# A helical minibinder against the arsenate reductase ArsC

The surface that the binder covers on ArsC, an arsenate reductase from Pseudomonadota, consists of an exposed loop, the helix that follows it and a few neighboring residues from elsewhere in the chain. The binder, 86 residues long, meets it with its first and fourth helices. None of these binders has been made or assayed, so every structure and binding effect is a prediction.

Target sequence: MNILFLCTHNSCRSILAEALTRHLASQSGYETPVAVASAGSSPRGFIHPLTLQYLSKWLIATDDLQSKSWDELTEFHPDVVITVCDQAAGESCPVWFGRAVKGHWGLPDPTRAGLTPAQIDTEFKLLLDVLTKRCEALLRLQQLDQAAIASIAHAYPL

Starting binder sequence: QKELSEKQFNQFLNKMYKGFNDEDGLKELKKFFEEYMGDDEEMRELFEELLDLFKKFREEGGSDPEFYQKLYDLMEEMRDVFRRRQ

A model of the two together, with the target as the first chain:
């Protein structure tokens, strides 16, 4: 199963989702082969330092993470494409995503302006908790369809 | 005059996270900077600000709550300079 997470800039939320899903898929109890990627329509080119800080605190591997354009993924062939920010949900997907099942898991930006350090910490912890639950549910799905993907977001709201 | 690809520049930026706590990582960042960007005066000013930010972070015992946002802002400025050179 090839999973693609999208956010416009590919610097925080989609990077967290990729890293978490890859981490969870490497644990025992998941027998289906899984490939995970993330991208953006307008990538920053680098990952937000807070994204890397929180992944490292949670002992999640960061070595293979990159902020990149979805134009670099023409050979990935996703089975499922999940947007994780509202801006990305409004964007037209590239044609090489093919017949991938599409879903939307809108999440707040924990790096947005106006947050105190304590608020940033709370936002990241909530986001990582919700993403863990959603990604665990995604990895256990018996069938990939749009309703199943939407039901996961409804079950674990943020 | 070594040419610097966008991919190499982005990899340099992504390594900033490792440079502020690791003296060997910092030496590698400095070497890469001098090899590819050392002749760019505007980029050098930003890199010197980055080094000052790392020094302050270490001296304050990693206690500056705004450090990661300041690092992000400098990375954004360096990317903007790089893009103007394209």

On the target, the loop presents R44, G45, F46, I47 and H48, and the helix continues with P49, L50, L52 and Q53. The target's D63 and P117 lie at the margins. Each mutant is compared with the parent sequence, meaning the best design up to that point. Mutations always refer to the binder.

## Around the R44–F46 loop

The first mutation, M75K, replaces a helix 4 methionine that rests against the target's F46 and P49. Predicted binding is far weaker, and the model finds no reliable placement for the mutant. A charged amine is probably a poor substitute for methionine beside these nonpolar rings.

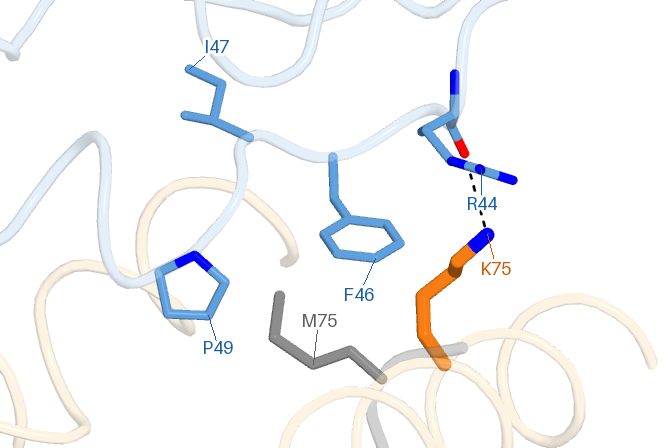
M75K near the target's R44, F46, I47 and P49, with the old side chain in gray, the new one in orange and target residues in blue. Throughout, dashed lines are the polar contacts of just the one model drawn; the text goes by what most predictions agree on, which may be fewer bonds.

On helix 1, N10V changes an asparagine that lies against the target's G45. This mutant is less likely to bind, by the model. Valine keeps the contact, while the binder's Y17 moves from the target's Q53 to P49. Glycine offers mostly backbone, which may suit a polar amide better than a branched hydrocarbon.

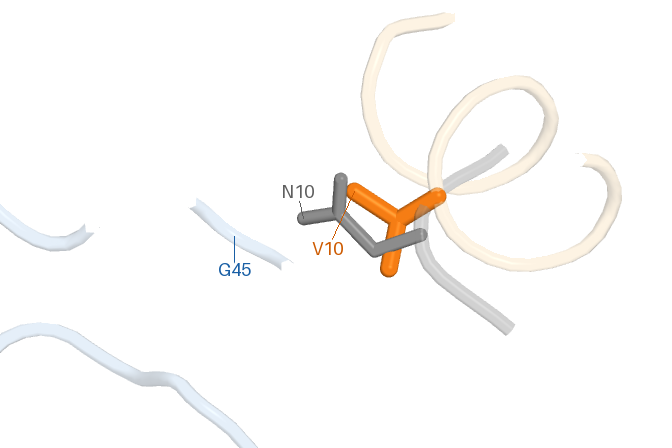
N10V beside the target's G45.

R79L alters a helix 4 arginine that touches the target's R44 and F46 and hydrogen-bonds to the R44 backbone, placing two positive charges close together. The mutant is expected to be a stronger binder and becomes the parent sequence. Leucine packs against the target's G45 and F46, and the binder shifts, its N14 leaving F46 and I47 for the target's L52 and L65. Relief of charge repulsion, with nonpolar cover for F46, plausibly outweighs the lost hydrogen bond.

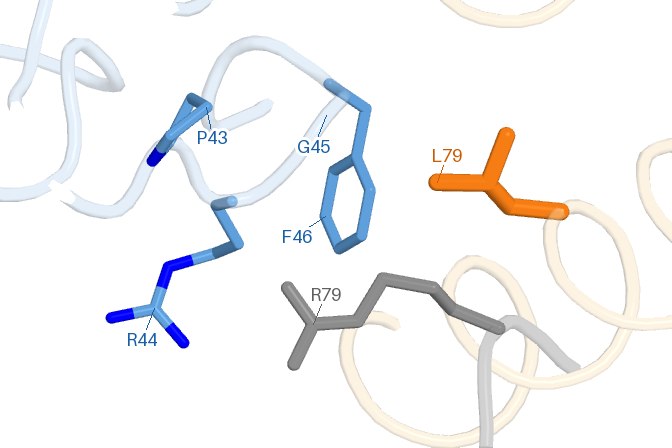
R79L with the target's P43, R44, G45 and F46.

M75K is next made in this new parent, where the methionine still touches the target's F46 and P49. Predicted binding is again much weaker. This time the lysine has a defined position against both rings and hydrogen-bonds to the target's I47 backbone. That bond apparently cannot repay the cost of taking a charge out of water.

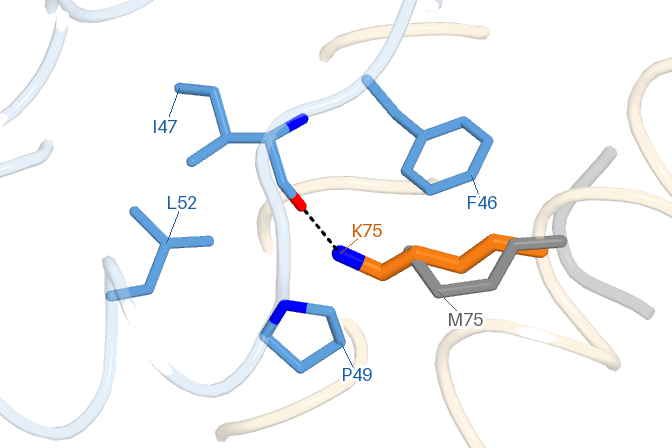
M75K among the target's F46, I47, P49 and L52.

## The rings of F46 and P49

One mutant combines L13A and L71E, changing leucines that contact the target's F46 and P49, respectively. It is expected to be a weaker binder. Both new residues keep those partners, although the binder's N14 returns toward F46 and its Y17 loses P49. Alanine offers less nonpolar surface and glutamate brings charge next to proline, so either could be responsible.

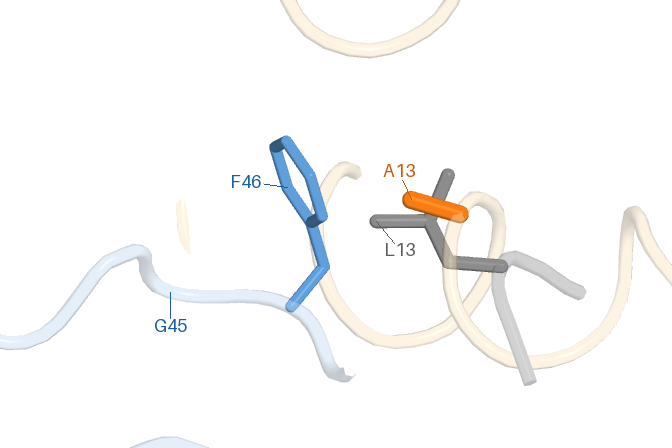
L13A beside the target's G45 and F46.

The same leucines, on the target's F46 and P49, are then changed by L13R and L71I. By the model, this mutant is far less likely to bind, and its position on the target is uncertain. A charge near F46 or a differently branched side chain at P49 might disturb the fit, but the two effects cannot be separated.

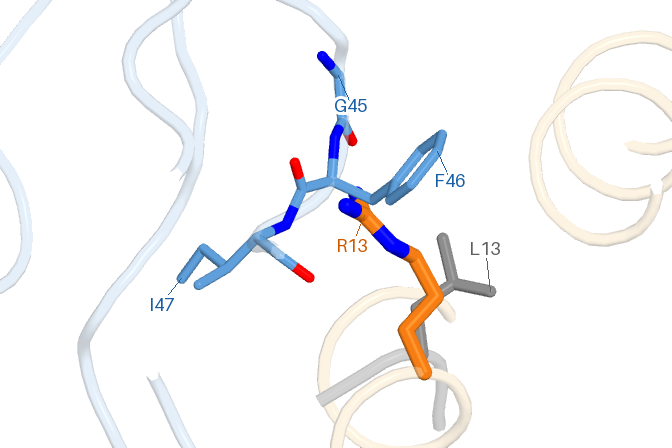
L13R, overlaid on the parent's pose, with the target's G45, F46 and I47.

M75E puts a negative charge in place of the methionine that spans the target's F46 and P49. Predicted binding is much weaker, with no dependable docked arrangement. Since lysine and glutamate both fare badly here, the likely problem is charge of either sign in a nonpolar site.

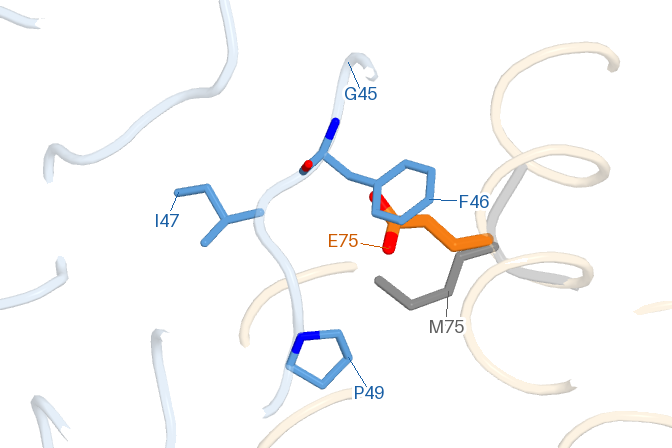
M75E, superimposed on the parent's pose, near the target's G45, F46, I47 and P49.

## From H48 and Q53 to P117

P65I and Y72H are introduced together on helix 4. In the parent, the proline has no consistent target contact, while the tyrosine touches the target's R44, F46 and H48 and hydrogen-bonds to R44. The mutant is more likely to bind, by the model, and both mutations are carried forward.

Isoleucine reaches the target's L50, P117, I120 and D121, and histidine sits against F46, H48 and P49. The binder shifts again, bringing its N14 back to the target's G45 and F46. Filling the largely nonpolar patch around I120 is an attractive explanation, though neither mutation is examined alone.

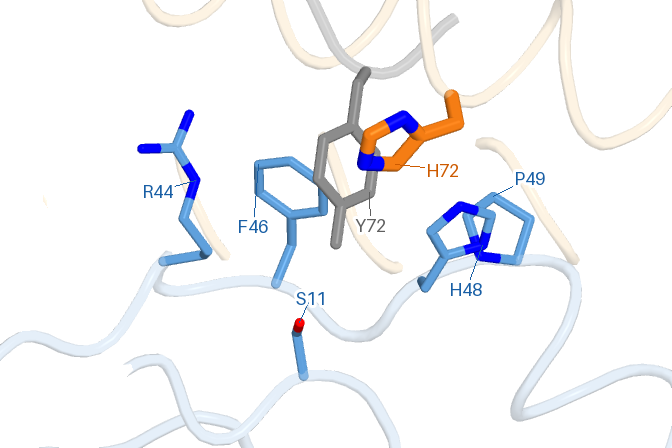
Y72H with the target's S11, R44, F46, H48 and P49.

Y17L replaces a helix 1 tyrosine that lies across the target's P49, L52 and Q53 and hydrogen-bonds to Q53. A weaker binder is expected. Leucine retains P49 and L52 but loses Q53 altogether, suggesting that the reach of the ring and its polar tip suit this partly polar surface.

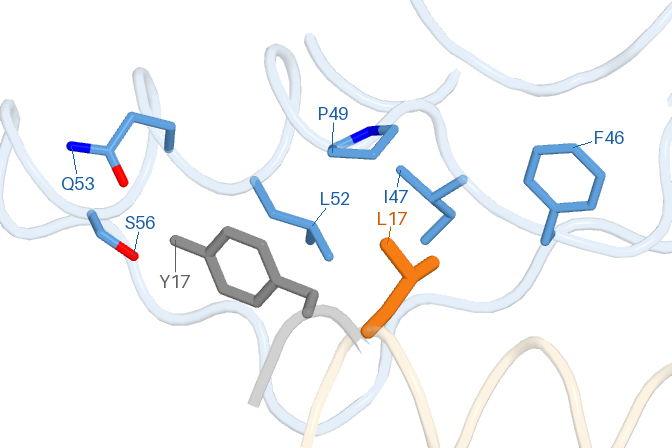
Y17L near the target's F46, I47, P49, L52, Q53 and S56.

The next mutant carries L13M, Y68A and M78L. The binder's L13 touches the target's F46, its Y68 covers P49, L50 and Q53 with a hydrogen bond to Q53, and its M78 makes no regular target contact. Predicted binding is stronger, and this becomes the parent sequence.

M13 stays on the target's F46, A68 keeps P49 and L50, and L78 remains off the interface. The backbone of the binder's D64 now hydrogen-bonds to the target's Q53, while Y17 loses its own bond to that residue. Removing the bulky ring at 68 may let helix 4 settle closer, but the gain belongs to the three mutations jointly.

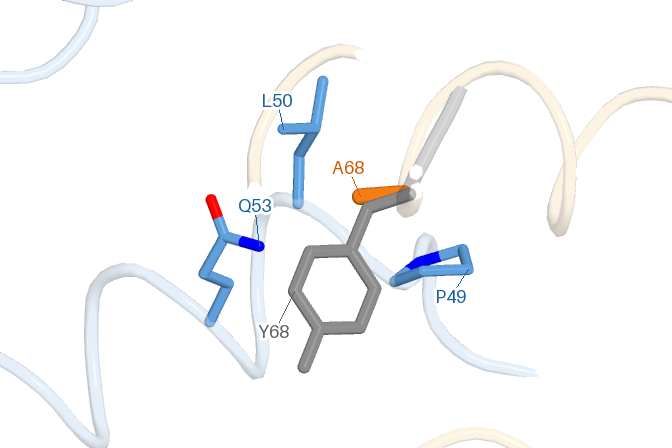
Y68A facing the target's P49, L50 and Q53.

L71D changes only the leucine that rests on the target's P49. The mutant is expected to be a far weaker binder. Aspartate still touches P49, but on helix 1, N14 loses its hydrogen bond to the target's G45 and Y17 loses Q53. The proline ring offers a carboxylate no bonding partner, which probably makes the charge costly.

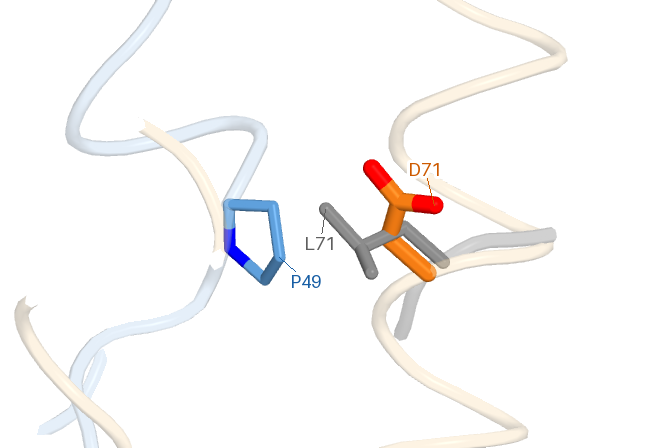
L71D against the target's P49.

Q69V, L71I and L79E together alter residues that contact the target's I120, P49 and F46, respectively. By the model, the mutant is much less likely to bind. V69 only grazes the target's L50 and I120, and I71 scarcely reaches P49, while E79 keeps F46 and forms a salt bridge with R44. Looser packing or charge beside F46 may be responsible; the new ion pair does not rescue the combination.

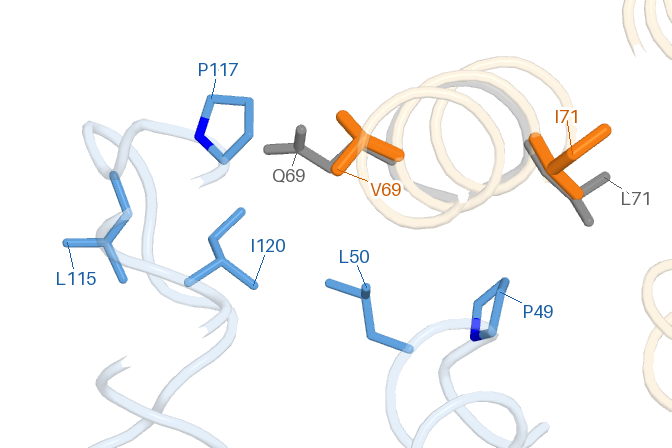
Q69V and L71I with the target's P49, L50, L115, P117 and I120.

## The rim at G45, D63 and P117

N10T puts a smaller polar residue in place of the asparagine on the target's G45. Predicted binding is weaker. Threonine keeps the contact, so the contacts alone do not explain the result. Like valine, it branches at the beta carbon, a shape that may fit poorly here or strain helix 1.

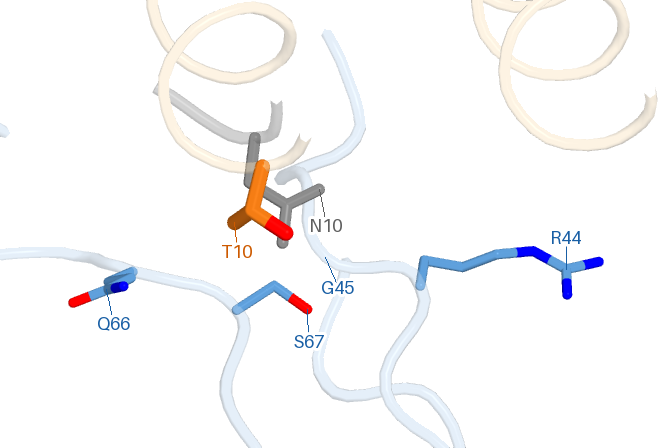
N10T near the target's R44, G45, Q66 and S67.

K18R, S63A and E76H come as a set. The binder's K18 and E76 form salt bridges with the target's D63 and R44, respectively, and its loop residue S63 just brushes P117. A much weaker binder is expected, and the model cannot place it with confidence. Histidine gives up the negative charge that pairs with R44, a possible cause, though the other mutations may contribute.

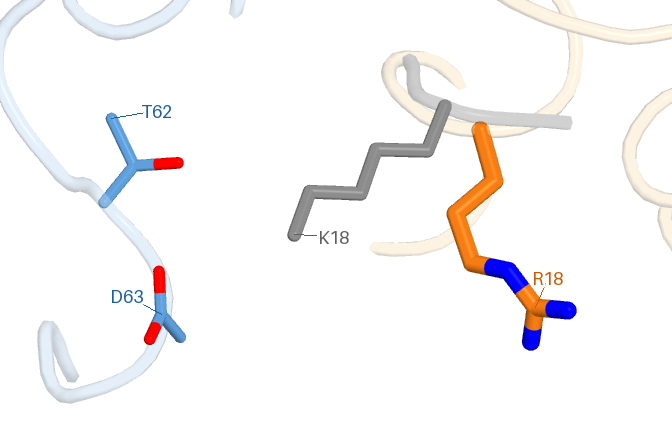
K18R beside the target's T62 and D63.

Another mutant combines N14S, Y17L and D64S. In the parent, N14 touches the target's F46 and hydrogen-bonds to the backbone of G45 and I47, Y17 lies on L52 and Q53, and the D64 backbone bonds to Q53. This mutant is less likely to bind, by the model.

S64 preserves the backbone bond, but S14 makes only faint contact with the target's G45, and L17 touches P49 and L52 without Q53. The binder's K18 also loses its salt bridge. Y17L was unfavorable alone in an earlier parent, so the share due to N14S is uncertain.

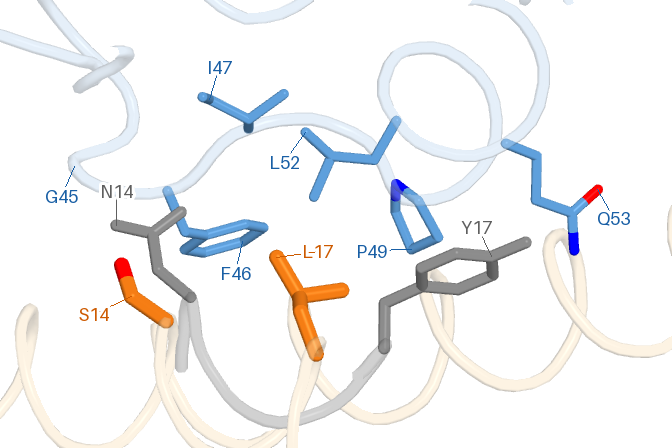
Y17L and N14S with the target's G45, F46, I47, P49, L52 and Q53.

S63D adds a charge to the binder's loop, where serine lightly touches the target's P117. Predicted binding is essentially unchanged, and the parent sequence is retained. Aspartate makes the same marginal contact, probably leaving its charge exposed to water.

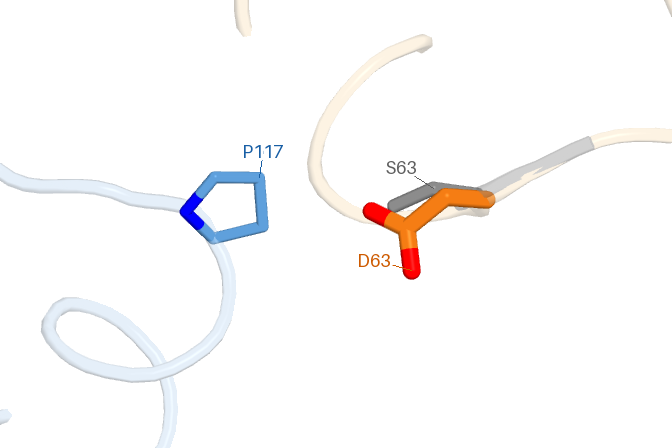
The binder's S63D near the target's P117.

Q11R and N14E pair a glutamine that has no stable target contact with the asparagine that touches the target's F46 and bonds to the G45 and I47 backbone. The mutant is expected to be a weaker binder. R11 stays off the interface, and E14 only skims the target's G45, F46 and S67. The lost hydrogen bonds are the likelier cause, since glutamate, unlike asparagine, cannot donate to a backbone carbonyl.

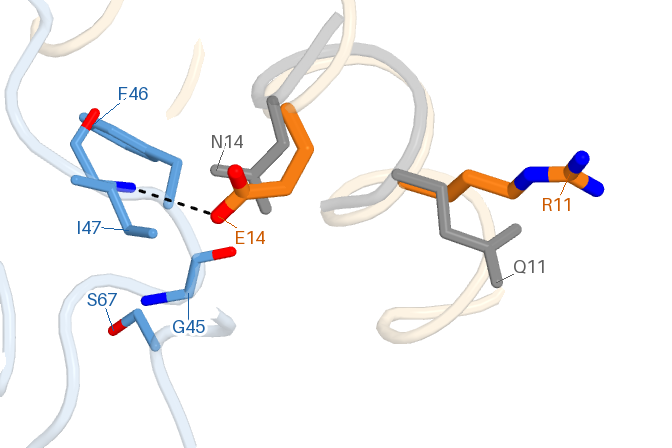
N14E and Q11R with the target's G45, F46, I47 and S67.

N10T is also combined with N21A, changing the asparagine on the target's G45 and another with no persistent target contact. Predicted binding is weaker. T10 still meets G45, and A21 gains no partner. The result resembles N10T alone and says little about position 21.

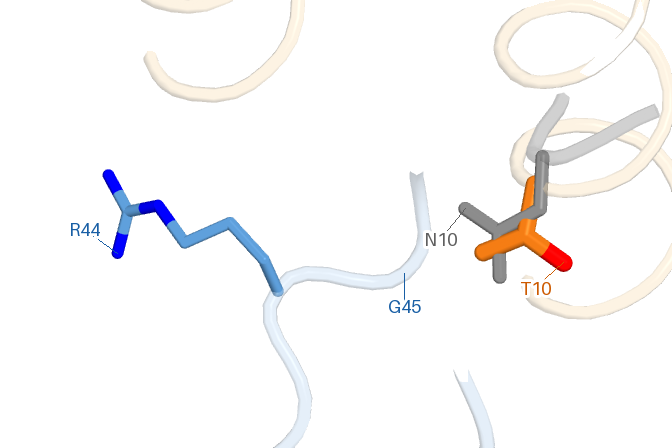
N10T beside the target's R44 and G45.

## The interface as a whole

The best design carries R79L, P65I, Y72H, L13M, Y68A and M78L. Its modelled interface is confident, and it is expected to be a far stronger binder than the starting design.

Final binder sequence: QKELSEKQFNQFMNKMYKGFNDEDGLKELKKFFEEYMGDDEEMRELFEELLDLFKKFREEGGSDIEFAQKLHDLMEELLDVFRRRQ

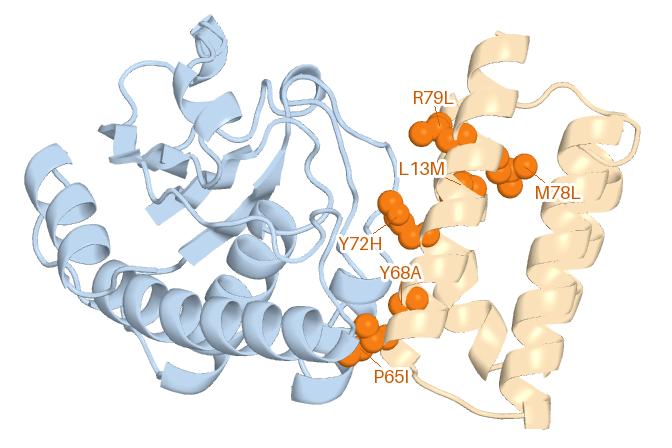
The final complex, with the target in pale blue, the binder in pale orange and side chains that differ from the start as orange spheres.

The predictions favor nonpolar cover for the target's F46 and P49, supplied by methionine at binder positions 13 and 75 and leucine at 71 and 79. They also favor isoleucine at 65, reaching toward the target's L50, P117 and I120, with alanine at 68 and histidine at 72, although these arrive only in combinations.

Around this center, the favored binder keeps asparagine at 10 and 14 along the target's loop backbone and tyrosine at 17 against L52 and Q53. Its K18 and E76 pair with the target's D63 and R44, though neither is varied alone.

The clearest things to avoid, by the model, are charge of either sign at binder position 75 and an acid at 71. Arginine at 79, next to the target's R44, and valine or threonine at 10 are also disfavored. An added hydrogen bond or salt bridge is no assurance of stronger predicted binding when it brings charge against the target's nonpolar rings.